Shaping a nanobody against a PH domain-containing protein from Hyphomicrobiales

The starting design is a 126-residue nanobody (VHH) modelled against a PH domain-containing protein from Hyphomicrobiales, possibly just one domain of it. All structures and binding outcomes here come from computer modelling, and none has been measured.

Target: MDSISRYHLSAHEAGLWNVIDTTTGGPAEVEVDGKFMLLYKLPREEAEGWSRTLNAGLGAHRPSRAKP

Starting design: QVQLVESGGGLVQAGGSLRLSCAVSGRTSSIVLLGWFRQAPGKEREFVAGIWVDGGSTYVADSAKGRFTISRDNAKNSVYLQMDSLKPEDTALYYCAAYDLNLRRSRNGGLGWAYWGQGTQVTVSS

Predicted structure:
Amino acid sequence: MDSISRYHLSAHEAGLWNVIDTTTGGPAEVEVDGKFMLLYKLPREEAEGWSRTLNAGLGAHRPSRAKP
Amino acid sequence: QVQLVESGGGLVQAGGSLRLSCAVSGRTSSIVLLGWFRQAPGKEREFVAGIWVDGGSTYVADSAKGRFTISRDNAKNSVYLQMDSLKPEDTALYYCAAYDLNLRRSRNGGLGWAYWGQGTQVTVSS
């Protein structure tokens, strides 16, 4: 059981997937080329790639800024 | 505009079950995710379960996996958290929340969970 993984895949609809940031409970947010992108409603292979990259500590994920 | 009202909390013995309800009013199309959080005394608020408005898929935090189920009744504009096999560690104030794509706190704030209920207390005795 990989209960310590921060980023989890969540199915959406029509073959699309989300990457969930378990520290916020919502879609992960990453910065690519100076632009913020939500990992929301992605093709499955893309979501899987992001999940692997972010859980390995790679990639440009955003830290949590504040709780509501 | 958007209001969330939780109910269904209470005192239950370990191993027991509760179902929490959240009445949602004023929902907008930019709300894409509904969820449950909890906060135990002396701890930070933590995510418990979420359900996507489109398609209705769900996910649950590791601490609740296999024990809690989130569901929704669109006709009643309600979200539920079915809590089974309760443990004393589940004792907390439980909050319903809504994630809004458009109401990030700043252009780089990123939280998205813009709307919160006042919470309902769940107490699990040993």

Residues are numbered sequentially along each chain, without an antibody numbering scheme. Every change is made in the binder, on the best design so far, called the current lead.

At the start, the binder's CDR2 lies against a set of target strands. Its Trp52 rests on target His12, Asn18, Ile20, Pro27 and Tyr40 and hydrogen bonds to Ser10, while its Asp54 pairs with target Lys41. Binder Phe47, Tyr59 and Trp113 gather around Gly25 in a target loop. From CDR1, Val32 meets target Tyr40. From CDR3, Tyr99 leans on target Pro27, Arg104 forms a salt bridge with target Glu29, and Asn108 reaches target Phe36 and Arg62.

Round 1. Assume p.Tyr99Gly and p.Gly110Leu are introduced in CDR3. Is binding predicted to drop? Result: No, it is predicted to stay level. Gly99 gives up the tyrosine's contact with target Pro27, Leu110 only grazes target Arg65, and binder Trp52 leaves target Ile20. The contacts do not explain why these losses cost so little, and one change may be masking the other.

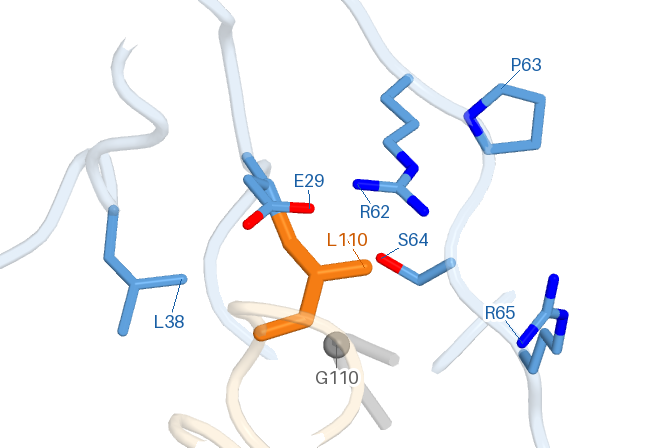
The site of p.Gly110Leu with target Glu29, Leu38, Arg62 and Arg65, showing the old residue in gray, the new one in orange and the target in blue. Throughout, dashed lines are the polar contacts of just the one model drawn; only those that persist from model to model count as bonds in the text.

Round 2. How does the CDR3 variant with p.Asn108Thr and p.Leu111Gly compare with the current lead in predicted affinity? Result: It matches the lead closely. Thr108 keeps neither the packing on target Phe36 nor the backbone hydrogen bond to target Arg62, which suggests that these contribute little. Binder position 111 has no lasting hold on the target before or after.

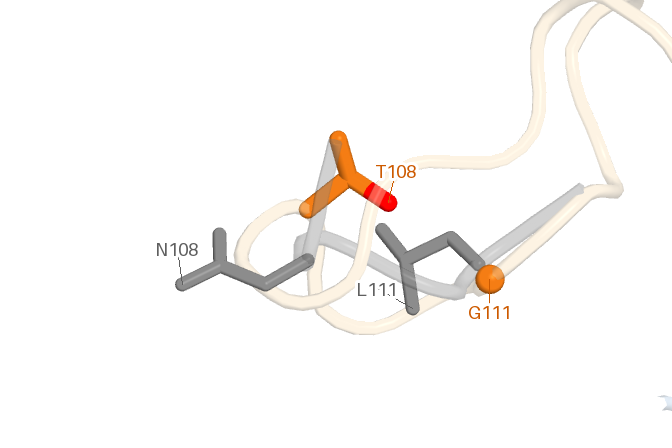
The changes p.Asn108Thr and p.Leu111Gly, with the old binder overlaid on the new pose and no target residue near enough to draw.

Round 3. Is the design a worse binder after p.Tyr99Ile in CDR3? Result: Yes, it is predicted to bind worse. The tyrosine ring lies on target Pro27, whereas isoleucine only brushes Gly26 and Pro27, and a new backbone hydrogen bond from binder Asp54 to target His12 does not compensate. Since glycine is tolerated in round 1, albeit with a second change, losing the ring may not be the whole cause. A branched side chain may also fit awkwardly here.

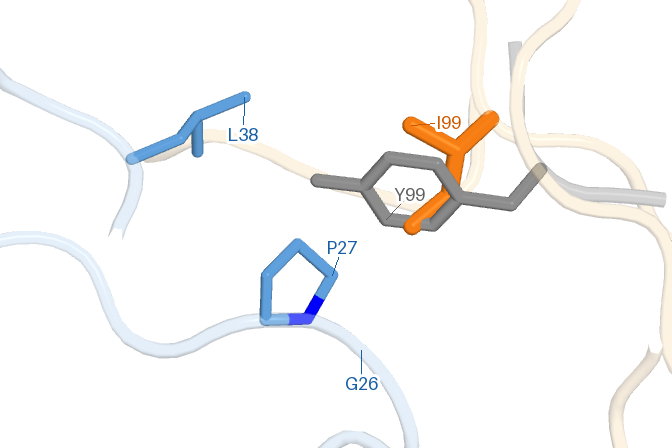
The change p.Tyr99Ile beside target Gly26, Pro27 and Leu38.

Round 4. Suppose p.Asn108Gly is made alone in CDR3. Is binding predicted to weaken? Result: No, it is predicted to hold steady. The contacts with target Phe36 and Arg62 disappear and the binder shifts its seating. This isolates what round 2 suggests: the asparagine appears dispensable.

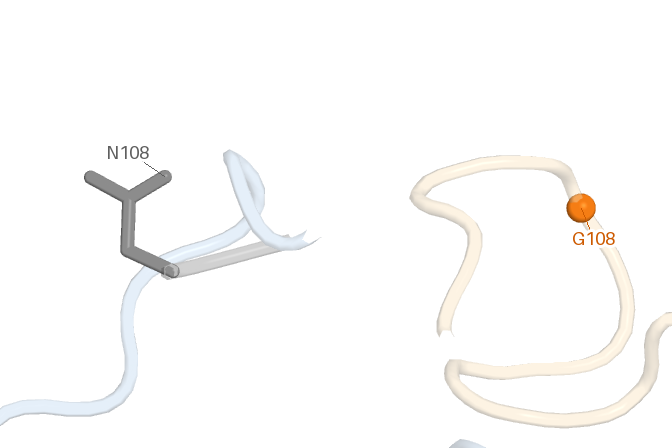
The change p.Asn108Gly, with the old binder superposed on the new pose and no target residue in drawing range.

Round 5. Where does p.Asn108Asp stand against the current lead in predicted affinity? Result: The two are about even. Aspartate has asparagine's shape but carries a negative charge, and it finds no stable partner on the target. Nearby, binder Arg105 gains a salt bridge with target Glu29 and settles on Phe36, so the loop may simply trade one set of contacts for another.

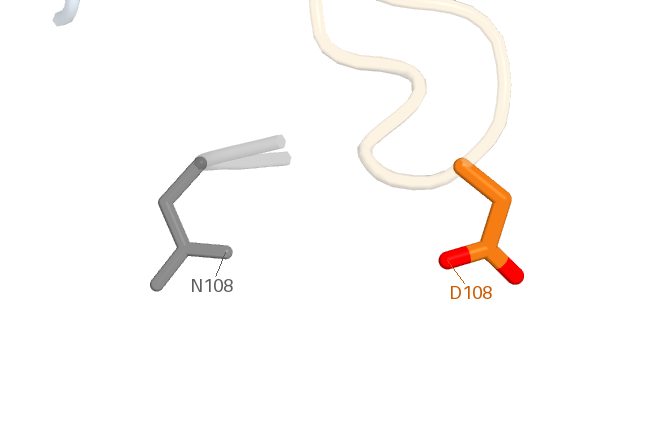
The change p.Asn108Asp, with the old binder placed over the new pose and no target residue close enough to show.

Round 6. Does the design bind worse with p.Asp54Gln and p.Tyr59Gly in CDR2? Result: Yes, it is predicted to bind far worse, and the model cannot place it reliably. Glutamine lacks the charge that pairs binder Asp54 with target Lys41. Glycine removes the side chain with which binder Tyr59 covers target Ile20 and Gly25. Either loss could matter, and this round cannot separate them.

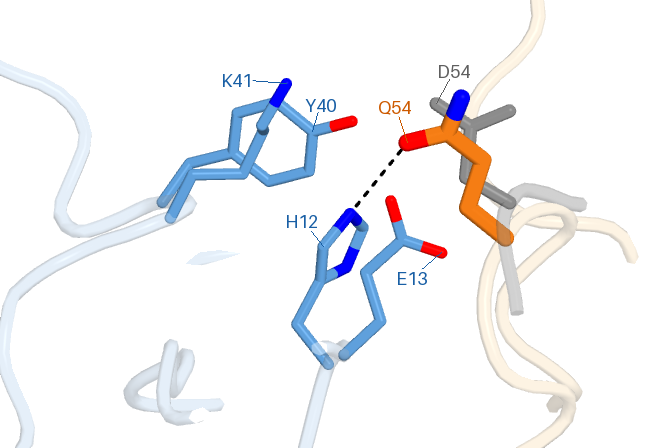
The change p.Asp54Gln with target His12, Glu13, Tyr40 and Lys41.

Round 7. Assume p.Asp54Glu in CDR2 and p.Asn108Arg in CDR3 are introduced. Is binding predicted to fall? Result: No, it is predicted to stay much the same. The longer Glu54 keeps the salt bridge with target Lys41 and hydrogen bonds to His12, though it still sits near the like-charged target Glu13. Either acid therefore seems to serve. Arg108 forms no persistent contact.

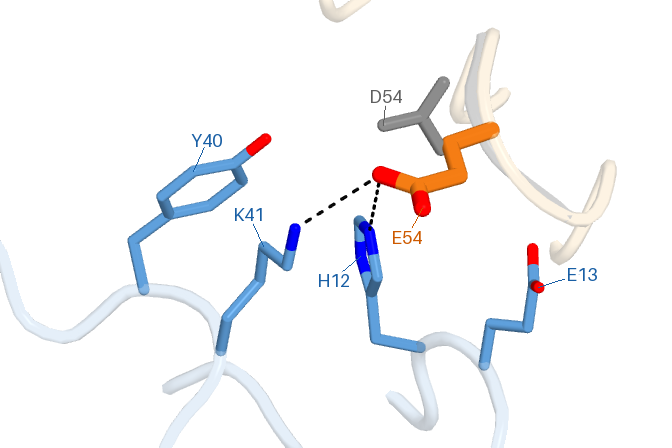
The change p.Asp54Glu among target His12, Glu13, Tyr40 and Lys41.

Round 8. How does p.Arg107Ala in CDR3 compare with the current lead in predicted affinity? Result: It comes out about equal. The arginine only skims target Phe36, so there is probably little for alanine to lose. Binder Asp54 also ends up clear of target Glu13, with no evident net benefit.

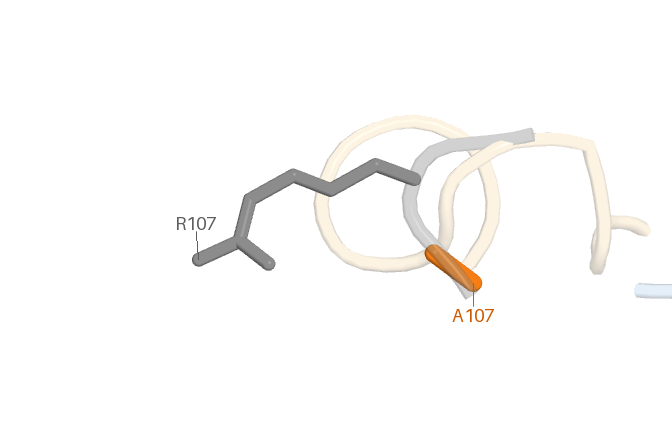
The change p.Arg107Ala, with no target residue near enough to appear.

Round 9. Is the design a worse binder after p.Val32Ile in CDR1 and p.Gly109Pro in CDR3? Result: No, it is predicted to bind better, and it becomes the current lead. Ile32 rests on target Tyr40 as valine does, with one more carbon. Pro109 loses the glycine's faint contacts with target Arg62 and Arg65. The binder resettles: its Asp54 gains a backbone hydrogen bond to target His12, its Trp113 reaches target Gly26, and its Trp52 leaves target Ile20. A fuller fit at 32 or a stiffer CDR3 could be responsible, but neither change is tested alone.

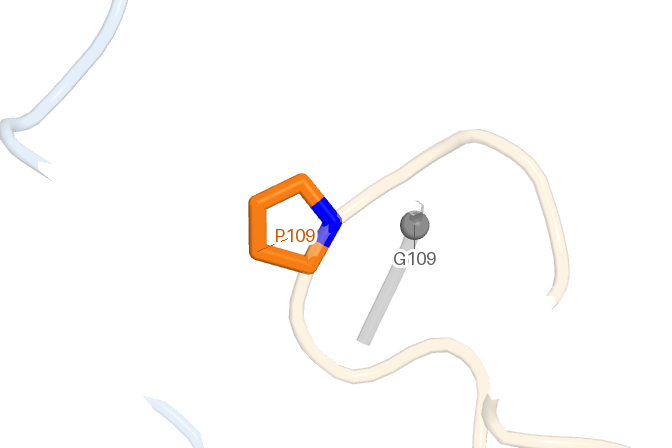
The change p.Gly109Pro, with the old binder overlaid on the new pose and no target residue within drawing distance.

Round 10. Suppose p.Tyr59Leu is introduced in CDR2. Is binding predicted to drop? Result: Yes, it is predicted to drop. Leucine still reaches target Ile20, but loses both the packing on target Gly25 and the hydrogen bond to its backbone. Binder Trp113 also slips off target Gly26. Glycine leaves its backbone exposed, which probably suits a flat ring tipped with a hydroxyl better than a purely oily side chain.

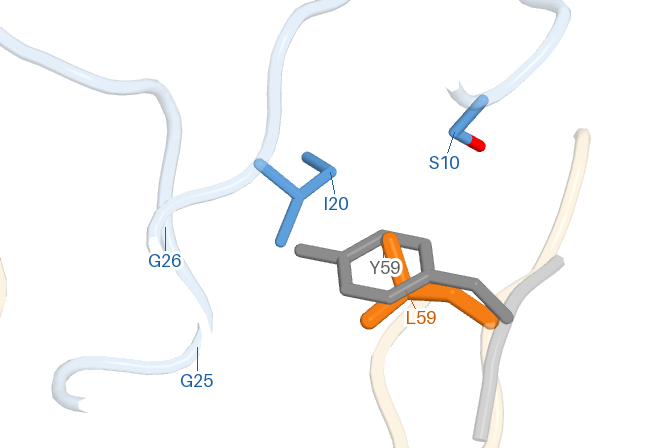
The change p.Tyr59Leu near target Ser10, Ile20, Gly25 and Gly26.

Round 11. How does p.Tyr59Thr measure up to the current lead in predicted affinity? Result: It falls far short. Threonine has a hydroxyl but little reach, and makes only glancing contact with target His8 and Ile20. Binder Asp54 loses its backbone bond to target His12, and binder Trp113 leaves target Gly26. The order of tyrosine, leucine, then threonine suggests that covering target Ile20 and reaching Gly25 both count.

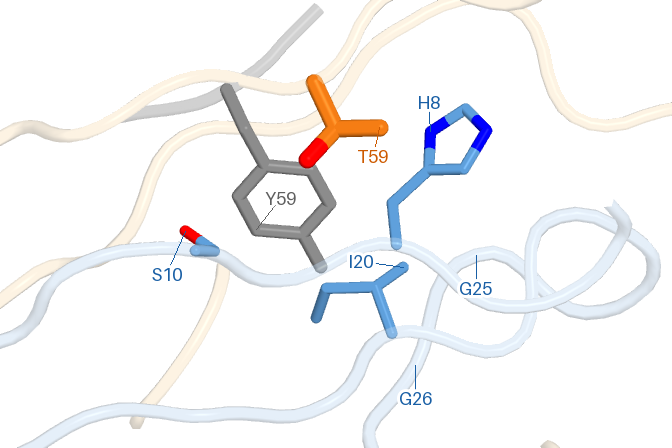
The change p.Tyr59Thr with target His8, Ser10, Ile20, Gly25 and Gly26.

Round 12. Does the design bind worse after p.Leu33Asn in CDR1? Result: Yes, weaker binding is predicted. Both side chains only graze target Gly25, Gly26 and Pro27, and binder Trp52 even gains a hydrogen bond to target Ser10, so the contacts do not explain the decline. Leucine may support the surrounding binder residues in a way a polar amide cannot.

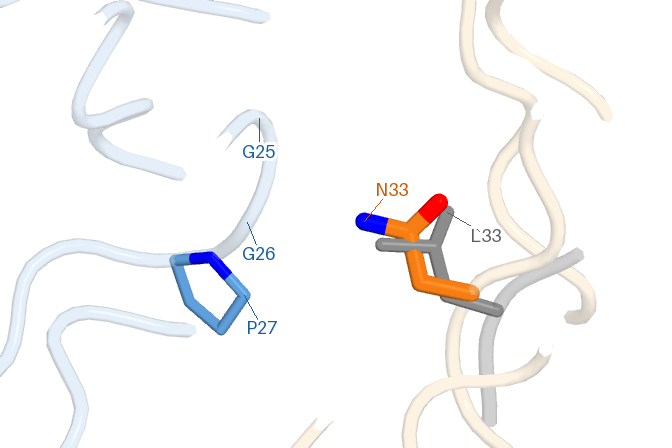
The change p.Leu33Asn facing target Gly25, Gly26 and Pro27.

Round 13. Assume p.Arg104Ile and p.Gly110Asn are introduced in CDR3. Is binding predicted to decline? Result: No, it is predicted to stay level. In the current lead, binder Arg104 lies against target Leu38 and no longer pairs with Glu29. Isoleucine keeps that nonpolar contact, so the charge seems unnecessary. Binder position 110 merely swaps a light touch on target Thr24 for one on Glu29.

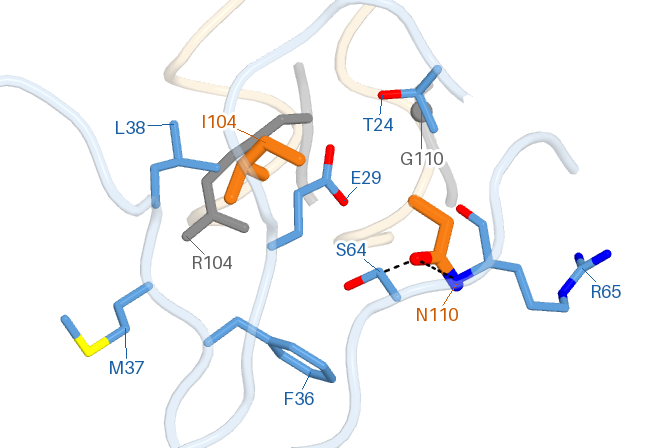
The changes p.Arg104Ile and p.Gly110Asn, with target residues including Thr24, Glu29, Phe36 and Leu38.

Round 14. How does p.Arg104Phe compare with the current lead in predicted affinity? Result: It outperforms the lead and takes its place. Where arginine rests only on target Leu38, phenylalanine spreads across Glu29, Phe36, Met37 and Leu38. This patch is largely nonpolar, and a broad aromatic ring probably buries more of it than arginine or isoleucine does.

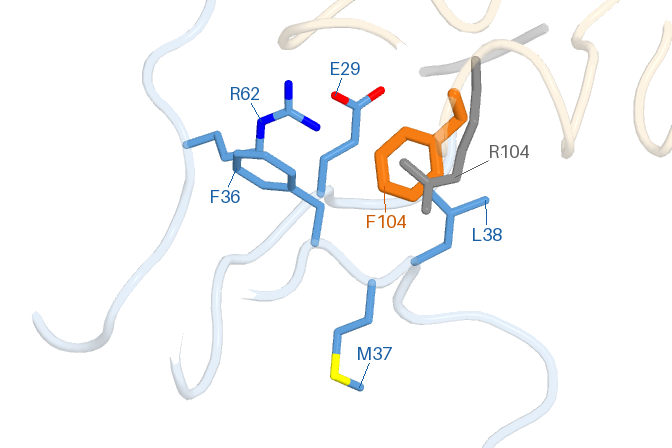
The change p.Arg104Phe against target Glu29, Phe36, Met37, Leu38 and Arg62.

Round 15. Is the design a worse binder after p.Leu33Phe in CDR1? Result: Yes, it is predicted to bind worse. The ring makes firmer contact than leucine, reaching target Ile20 and Gly26. However, binder Tyr59 loses its packing and hydrogen bond at target Gly25, and binder Pro109 leaves target Arg62. The extra bulk probably displaces a more valuable neighbour. Together with round 12, this points to a medium-sized nonpolar residue at 33.

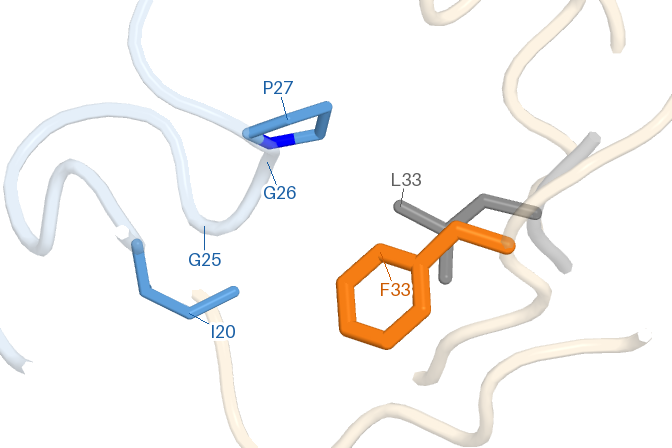
The change p.Leu33Phe beside target Ile20, Gly25, Gly26 and Pro27.

Round 16. Suppose p.Ser57Leu in CDR2 and p.Phe104Leu in CDR3 are introduced. Is binding predicted to drop? Result: Yes, it is predicted to drop sharply. Leu57 lies against target Ala11 and His12, but has no hydroxyl to hydrogen bond with their backbone as serine does. Leu104 retains only target Leu38 from the phenylalanine's patch. Both losses plausibly contribute, in unknown shares.

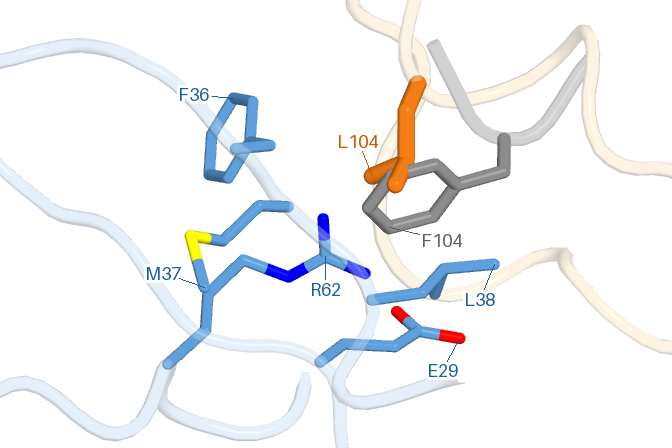
The change p.Phe104Leu with target Glu29, Phe36, Met37, Leu38 and Arg62.

Round 17. Where does the variant with p.Asp54Thr in CDR2 and p.Tyr99Glu in CDR3 stand in predicted affinity? Result: It falls far below the current lead, with no dependable placement on the target. Threonine cannot form the salt bridge with target Lys41. In the lead, binder Tyr99 covers target Pro27 and Leu38 and hydrogen bonds to Glu29, so glutamate would put a negative charge near nonpolar residues and another acid. Either change could be to blame.

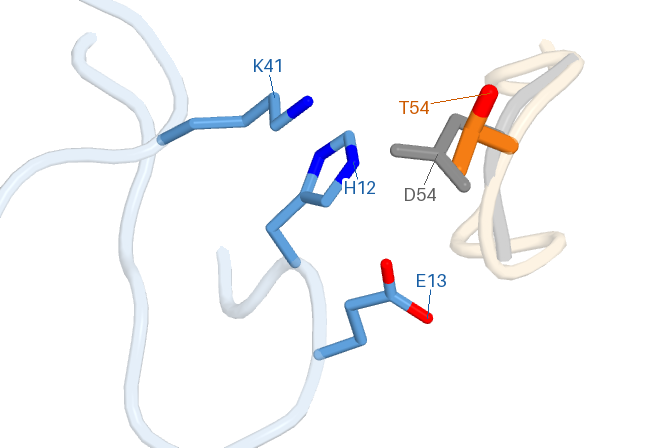
The change p.Asp54Thr, with the variant set onto the earlier design's pose near target His12, Glu13 and Lys41.

Round 18. Does the design bind worse after p.Gly55Ser in CDR2? Result: No, it is predicted to bind better, and it becomes the current lead. Glycine only brushes target Glu13, whereas serine nestles against His12 and hydrogen bonds to both its backbone and its side chain. Binder Asp54 exchanges its backbone bond to that histidine for a side-chain one. These gains apparently outweigh the loss of binder Ser57's bond to target Ala11 and binder Tyr59's packing on target Gly25.

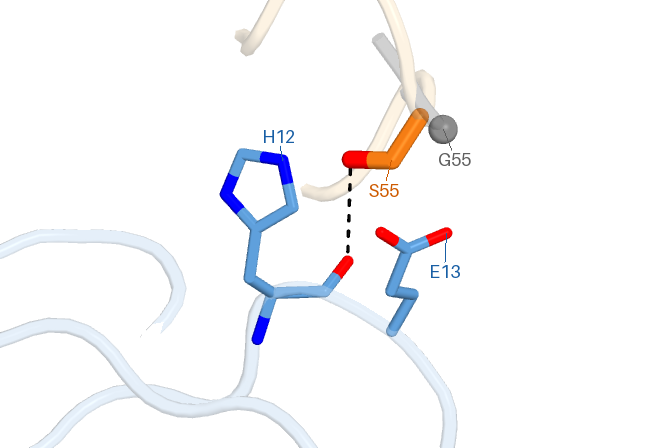
The change p.Gly55Ser next to target His12 and Glu13.

The best design overall carries p.Val32Ile, p.Gly55Ser, p.Arg104Phe and p.Gly109Pro. It is predicted to bind far better than the starting design, and its interface is modelled with confidence.

Final design: QVQLVESGGGLVQAGGSLRLSCAVSGRTSSIILLGWFRQAPGKEREFVAGIWVDSGSTYVADSAKGRFTISRDNAKNSVYLQMDSLKPEDTALYYCAAYDLNLFRSRNPGLGWAYWGQGTQVTVSS

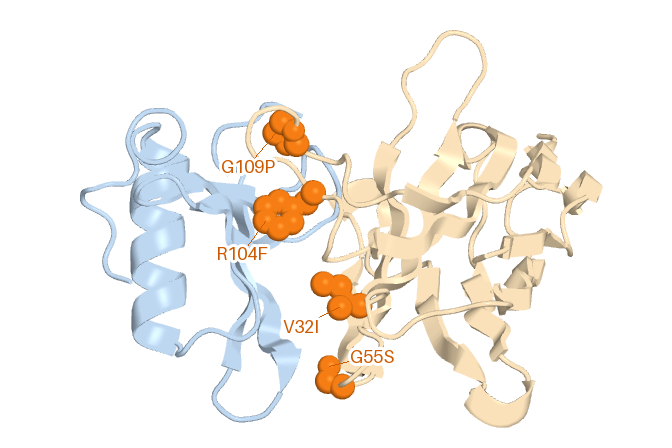
The whole final complex, with the target in pale blue, the binder in pale orange and the side chains that differ from the start as orange spheres.

Against this target, the predictions favor small polar side chains around target His12, supplied by binder Ser55 and Ser57, and an acid at binder position 54 facing target Lys41. Both variants lacking that acid fare very poorly, though each has a second change.

Elsewhere they favor aromatic rings. Binder Tyr59 spans target Ile20 and the Gly25 backbone, Phe104 covers the target patch from Phe36 to Leu38, and Tyr99 lies over target Pro27. Binder Phe47, Trp52 and Trp113 stay in contact in the final design but are never varied. Ile32 and Pro109 are favored as a pair, while binder positions 107, 108, 110 and 111 look tolerant in the designs where they are changed.

The predictions argue against shrinking Tyr59, putting isoleucine at 99, or making Leu33 polar or bulkier. They also warn against adding a contact at the cost of an established one, especially the hydrogen bond from binder Tyr59 to the backbone of target Gly25.